Q: The target is ribonuclease P protein component 1 from the TACK group: MSKQELLAVSEMIGLHTKIVESTNEEIITKNGIIIDETKSMFTLKTEAGDKKFPKENSKWEFDFKNEKIILDGNQIAKKPQDRWRIKI

The starting nanobody, numbered sequentially, is: QVQLVESGGGSVQAGGSLRLSCAASGSTFSFNLMGWYRQAPGKQRELVAAILRSGNTRYADFVKGRFTISRDNAKNTVYLQMNSLKPEDTAVYYCKALRYDYSDVDTIDRYWGQGTQVTVSS

Backbone model:
């Protein structure tokens, strides 16, 4: 499993992320620590306070396992299960 | 020097259609984001539609399915197909493009076209 694939199924609360591409120009460069996640949204703790952003139509850069990894938000919103973990 | 050149504007009756084109001249690179904005007299410039290199799109709420943005990455050209036009769509339409590297999103090159007039008569 690639680091990109591993990240996509991992717990993301606590990770630092930055929007590096979006159909909404105004949110490019927004960044912070993920403090909450739903199927469709990330909530980031930013310098300007807590902000919610749609996952879709943006590309998200993560600091993960000493690498910068970019995920397509559509990919992680279209696989929205509870970050799918095989238990029981 | 990179220039964005709009074409396809003009006058049309309400209910009609127009297709706007915006081609980048002098560019040898692909843009991260291309889009269309519009400005009516006395109003602020507003987003109409945007499209990523990947084809992902965003539309303003007032579009309501009437317009379709598309792009041809090989021609470095963005299009706006405008159907079911209303007098309220009368404005100057501007092409916009962004170029940047993901590793340096703090340095964004922004390009604007000169605008093309769209006039919709009732």
């Amino acid at each position: 499993m690639s680091k990109q694939e591993l990240l996509a199924v991992s717990e993301m609360i606590g990770l630092h992320t930055k929007i590096v591409e979006s159909t909404n120009e105004e949110i490019i460069t927004k960044n912070g620590i993920i403090i909450d996640e739903t199927k469709s949204m990330f909530t980031l703790k930013t310098e300007a306070g807590d902000k919610k952003f749609p996952k879709e139509n943006s590309k998200w850069e993560f600091d993960f396992k000493n690498e910068k990894i970019i995920l397509d938000g559509n990919q992680i919103a279209k696989k929205p299960q509870d970050r799918w973990r095989i238990k029981i | 020097q990179v220039q964005l050149v709009e074409s396809g504007g003009g006058s049309v009756q309400a209910g009609g259609s127009l297709r706007l084109s915006c081609a980048a001249s002098g560019s040898t690179f692909s843009f991260n984001l291309m889009g269309w904005y519009r400005q009516a007299p006395g109003k602020q410039r507003e987003l109409v539609a945007a499209i990523l290199r990947s084809g992902n799109t965003r539309y303003a709420d007032f579009v309501k399915g009437r317009f379709t943005i598309s792009r041809d990455n090989a021609k470095n050209t963005v299009y706006l197909q405008m159907n079911s036009l209303k007098p309220e769509d009368t404005a100057v339409y501007y092409c916009k493009a962004l170029r940047y590297d993901y590793s340096d999103v703090d340095t964004i090159d922004r390009y604007w076209g000169q605008g093309t007039q769209v006039t919709v008569s009732s």

A: All structures and binding outcomes here are predicted from modelled complexes, not measured.

Q: The binder's L52, in CDR2, rests against target E21, S22 and T23. Does L52R leave affinity intact?

A: No, predicted affinity drops. No reliable pose emerges; a long, charged side chain may fit poorly here.

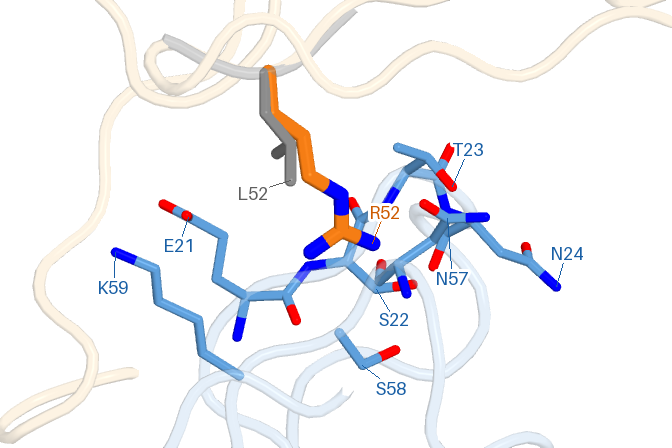
L52R overlaid on the earlier pose near target E21, S22 and T23, with the old side chain gray, the new orange and the target blue. Here and below, any dashes link polar atoms that lie close in one sampled model; the description keeps to bonds found in a majority of the models.

Q: Binder L33 in CDR1 touches target E25, R58 in CDR2 touches T23 and N24, and R110 in CDR3 forms a salt bridge with E25. Which way does L33Q/R58Q/R110N move binding?

A: Downward, in the prediction, with the pose uncertain. Losing a charge beside E25 may hurt, but the mutations can't be separated.

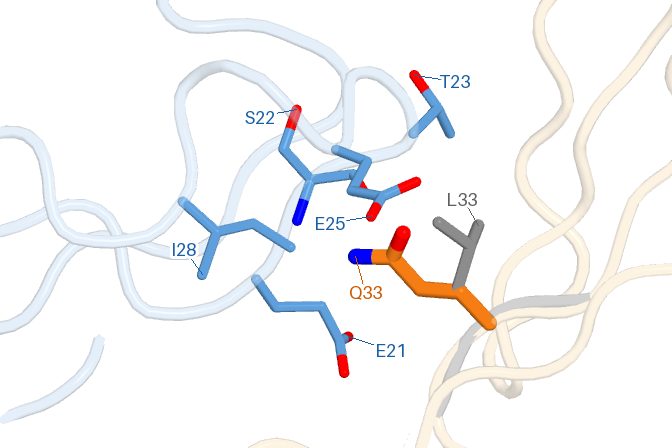
L33Q overlaid on the earlier pose near target T23 and E25.

Q: Binder V105, in CDR3, lies against target V20 and T29. What's the verdict on V105Q?

A: Unfavourable, with weaker predicted binding and no dependable pose. A polar amide probably suits this nonpolar contact poorly.

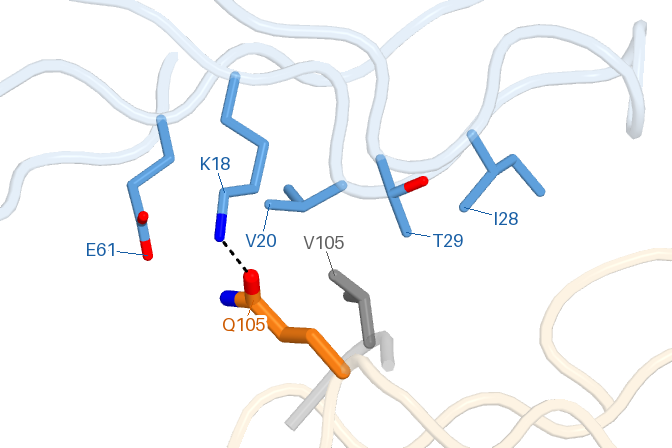
V105Q near target V20, I28 and T29.

Q: Binder Y102, in CDR3, contacts target V20, E21, K59 and I70, hydrogen bonding to E21 and K59. Is Y102H a gain or a loss?

A: A predicted loss, with placement unresolved. Histidine is probably too short to span the same partners.

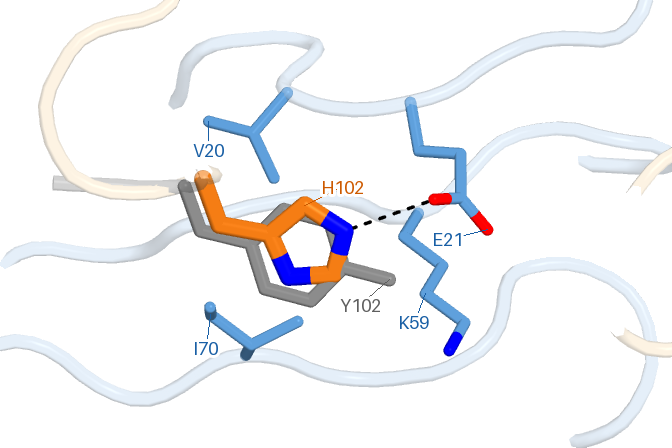
Y102H near target V20, E21, K59 and I70.

Q: Binder L52 touches target E21 through T23, while CDR3's K96 and R110 both pair with E25. Does L52I/K96T/R110F push affinity up or down?

A: Down, by prediction, and the pose is unclear. Removing both salt bridges is a plausible cause, though L52I may contribute.

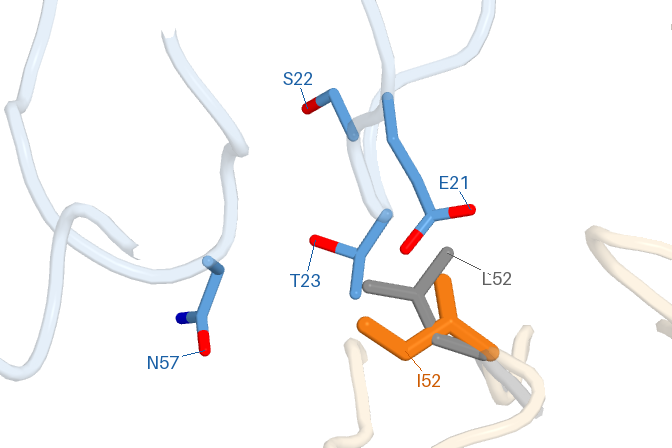
L52I overlaid on the earlier pose near target E21, S22 and T23.

Q: Binder N32 in CDR1 only grazes target E21. In CDR2, A50 grazes T23, and N56 grazes T23, N57, D72 and N74. Does N32R/A50N/N56S leave affinity intact?

A: Predicted affinity actually increases, making this the running best. R32 forms a salt bridge with E21, N50 hydrogen bonds to T23's backbone, and S56 touches N57 and bonds to N74. These seemingly outweigh the lost Y37 bond to target E25 and the lost contacts of Y100 with I28 and Y102 with K59. No single mutation can be credited.

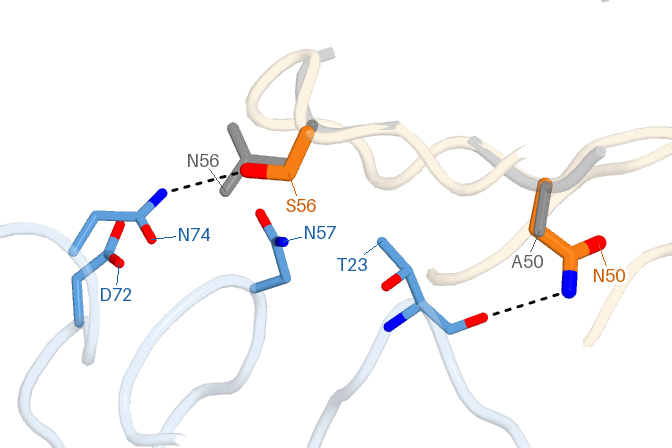
N56S and A50N near target T23, N57, D72 and N74.

Q: Binder R110 still pairs with target E25. In what direction, if any, does R110K move binding?

A: Downward, as modelled. Lysine keeps the salt bridge, so the contacts don't explain it; arginine's broader charged group may engage glutamate better.

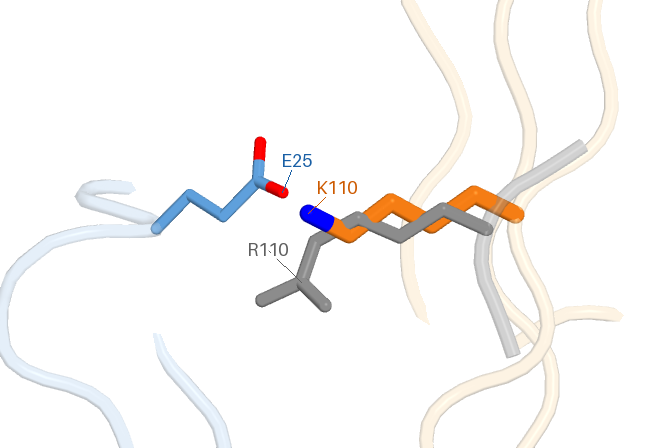
R110K near target E25.

Q: Binder L33 now skims target S22, T23 and E25, CDR3's L98 lies against E25, and R110 pairs with it. What's the verdict on L33F/L98Q/R110S?

A: Very unfavourable, with much weaker predicted binding and no settled pose. Altering three neighbours of E25 together probably disrupts its niche.

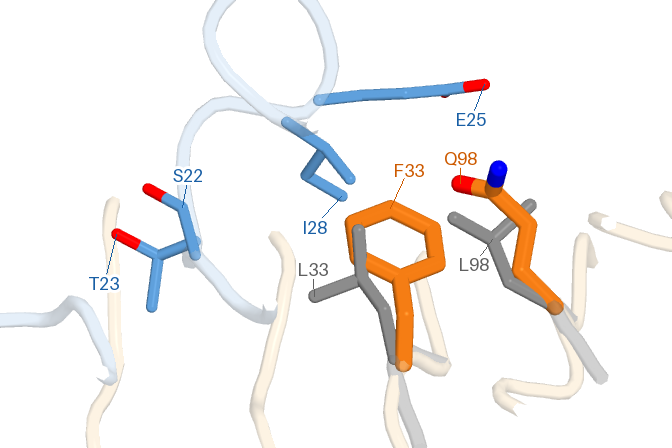
L33F and L98Q overlaid on the earlier pose near target S22, T23 and E25.

Q: Binder Y100, in CDR3, touches target V20 and hydrogen bonds to its backbone. Is Y100F a gain or a loss?

A: A large predicted loss, without a trustworthy pose. Phenylalanine lacks only the hydroxyl, suggesting that this bond anchors the loop.

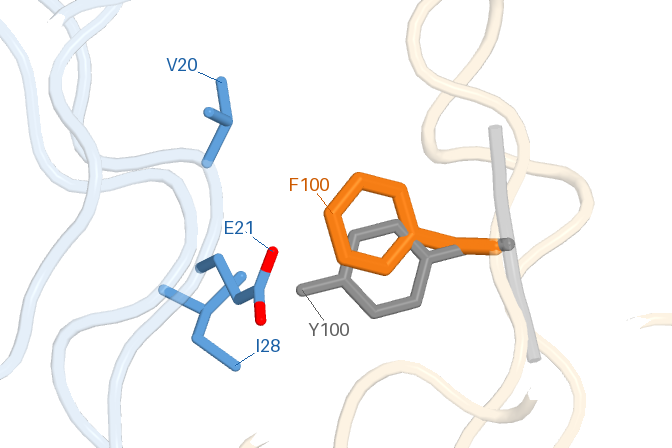
Y100F overlaid on the earlier pose near target V20, E21 and I28.

Q: Binder R53, in CDR2, hardly reaches target E21. Does R53I push affinity up or down?

A: Down, in the model. Isoleucine stays equally marginal, while R32 stops nestling against target E21 and S56 against N57. Arginine may support those neighbours or attract E21 from a distance.

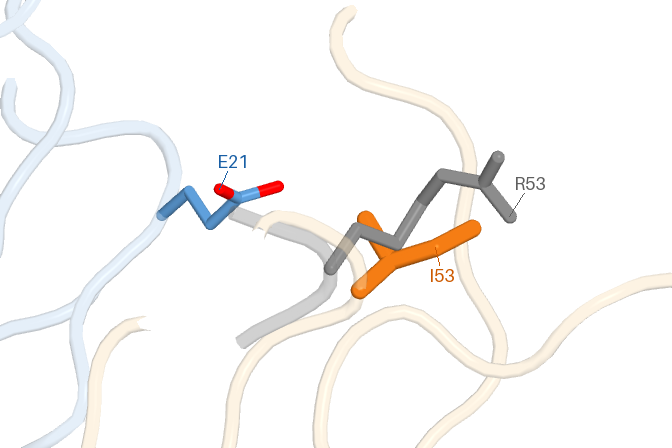
R53I near target E21.

Q: Binder K96 makes a salt bridge with target E25. Does K96Y leave affinity intact?

A: No, predicted affinity drops sharply, and the pose is uncertain. A bulky neutral ring cannot replace the charge pairing, which likely matters.

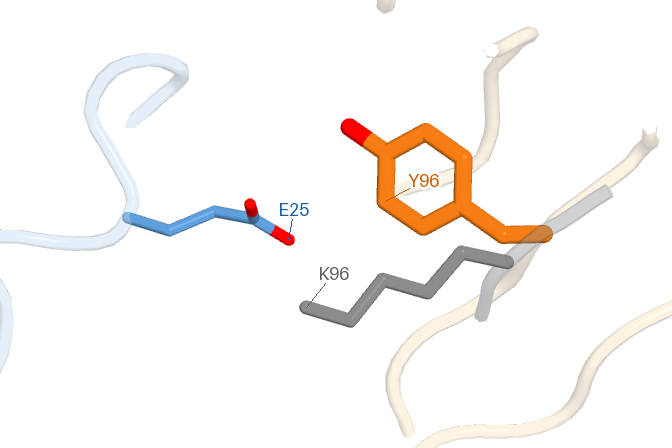
K96Y near target E25.

Q: Binder T107, in CDR3, has no consistent target contact. Which way, if any, does T107N move binding?

A: Upward, by prediction, so it joins the running best. N107 has no lasting contact either, and R32's salt bridge with target E21 disappears, so the contacts don't explain the gain.

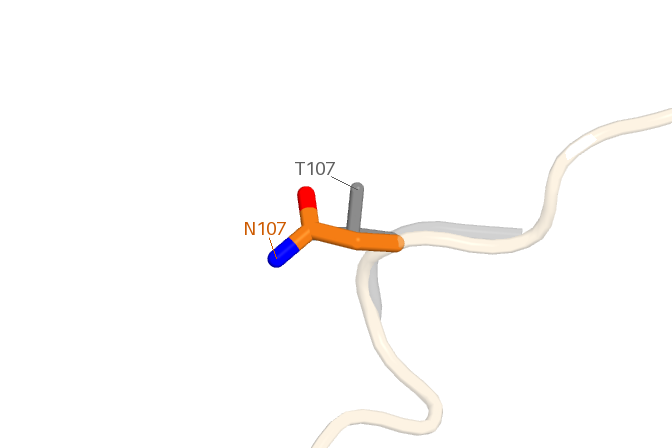
T107N, with no target residue close enough to draw.

Q: Binder V105 sits against target V20 and T29. What's the verdict on V105I?

A: Favourable: predicted binding improves, and the mutation is kept. I105 touches both and also I28, and R32 regains its salt bridge with E21. The extra carbon probably fills this nonpolar patch better.

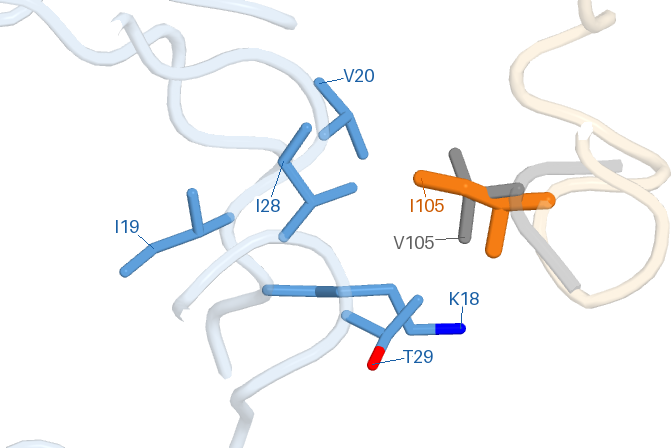
V105I near target V20, I28 and T29.

Q: Binder Y100 bonds to target V20's backbone, Y102 touches V20 and I70 and bonds to E21, and I105 covers V20, I28 and T29. Is Y100F/Y102T/I105V a gain or a loss?

A: A heavy predicted loss. F100 merely touches E21, T102 keeps only V20, and V105 retains all three partners. Binder R58 also loses a hydrogen bond to N24. Losing both tyrosines' bonds is the likeliest cause.

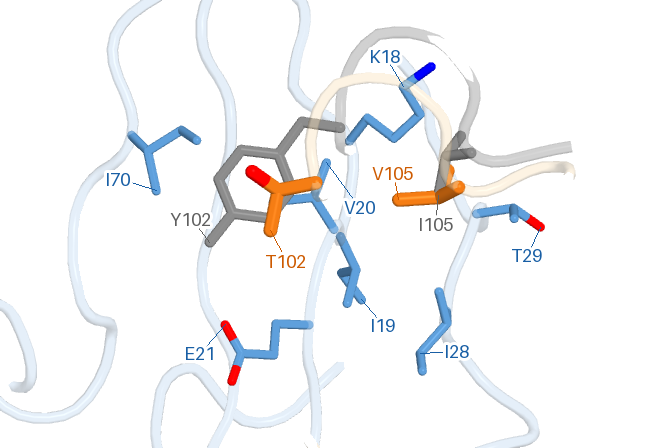
I105V and Y102T near target V20, E21, I28, T29 and I70.

Q: With binder Y100 bonded to target V20's backbone in the running best, does Y100F alone push affinity up or down?

A: Far down, as computed, with no reliable pose. N107 and I105 apparently cannot make up for the missing hydroxyl.

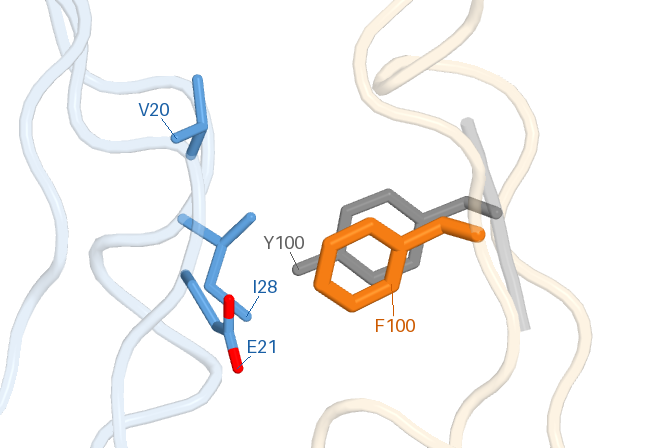
Y100F near target V20, E21 and I28.

Q: Binder L98 leans on target E25. Does L98P leave affinity intact?

A: No, predicted affinity falls steeply and placement is unresolved. Proline may both shrink the contact and distort the start of CDR3.

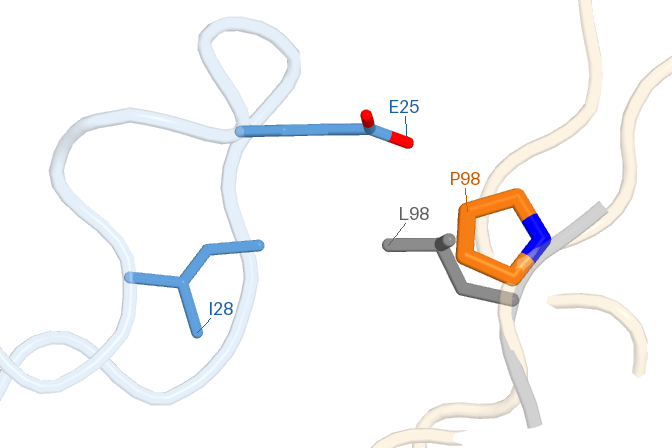
L98P near target E25 and I28.

Q: Back at binder Y100 and its bond to target V20's backbone, which way does Y100N move binding?

A: Steeply downward in the prediction, with the pose in doubt. Asparagine can hydrogen bond but is probably too short to reach.

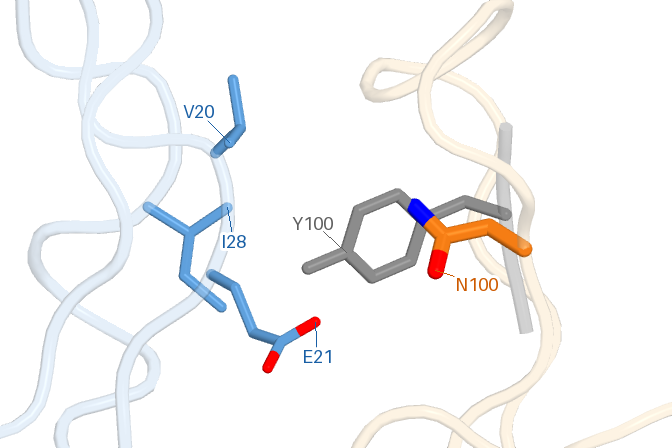
Y100N near target V20, E21 and I28.

Q: Binder R32 pairs with target E21, K96 pairs with E25, and I105 touches V20, I28 and T29. What's the verdict on R32M/K96R/I105Y?

A: Very unfavourable, with much weaker predicted binding. M32 touches E21 and I28 without a salt bridge, while R96 keeps the one to E25. Y105 touches V20 and I70 and makes a backbone hydrogen bond with K18, but leaves I28 and T29.

Elsewhere, binder Y37 bonds to E25, R53 pairs with E21, and R58 trades its N24 bond for T23's backbone, while S56 loses N57 and N74. The interface seems to shift, and its new bonds don't compensate. No one mutation can be blamed.

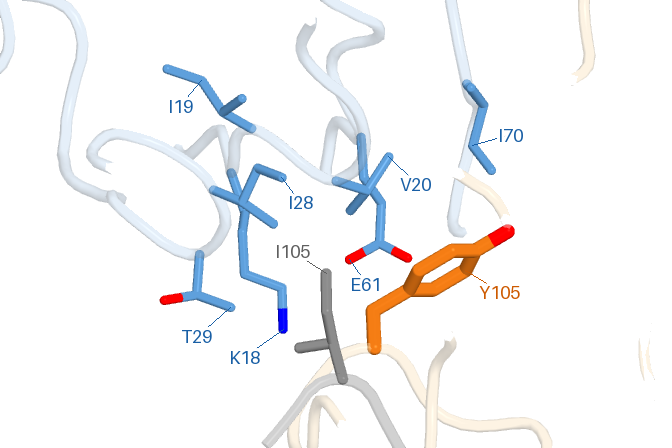
I105Y near target K18, V20, I28, T29 and I70.

Q: Is Y100R, replacing the binder tyrosine that bonds to target V20's backbone, a gain or a loss?

A: A large predicted loss, with no dependable pose. Arginine has length and hydrogen bond donors, but the site seems to need a hydroxyl positioned by a rigid ring.

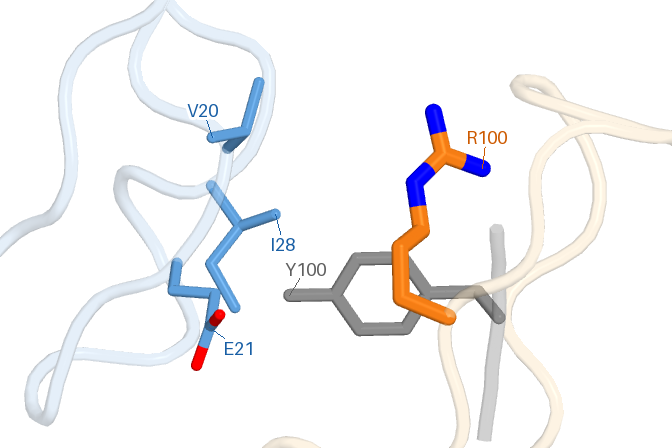
Y100R overlaid on the earlier pose near target V20, E21 and I28.

Q: Which candidate is best overall?

A: The one carrying N32R/A50N/N56S/V105I/T107N. It is predicted to bind far better than the start, with moderate confidence in the modelled interface.

Its sequence is: QVQLVESGGGSVQAGGSLRLSCAASGSTFSFRLMGWYRQAPGKQRELVANILRSGSTRYADFVKGRFTISRDNAKNTVYLQMNSLKPEDTAVYYCKALRYDYSDIDNIDRYWGQGTQVTVSS

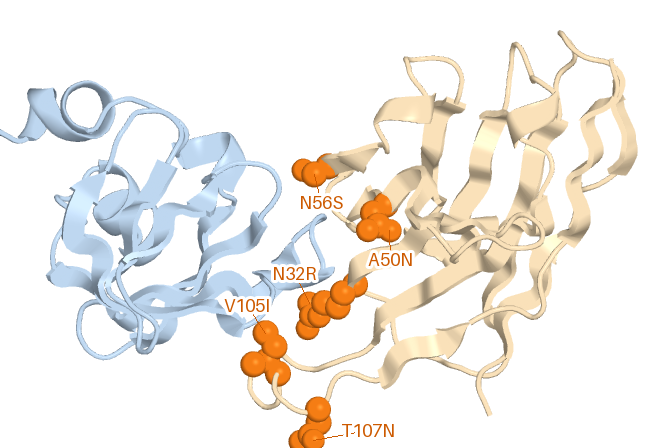
The final complex, with the target pale blue, the binder pale orange and side chains that differ from the start as orange spheres.

Q: What does this target want from a binder?

A: The predictions favour a CDR3 that grips two spots. At target E25, they favour positive charges from K96 and R110, with L98 alongside. Around target V20, they favour Y100 bonding to the backbone, Y102 reaching E21 and I70, and a nonpolar I105 covering V20, I28 and T29.

Outside CDR3, they favour L52 against target S22 and T23, and R53 near E21. R32, N50 and S56 are favoured as a set, making polar contacts with E21, T23 and N74, and R58 bonds to N24 in the best model. N107 helps for unclear reasons.

They argue against replacing either tyrosine, above all Y100, and against removing the charges facing E25. Proline at 98, glutamine at 105 and arginine at 52 are also disfavoured, as is even the conservative R110K.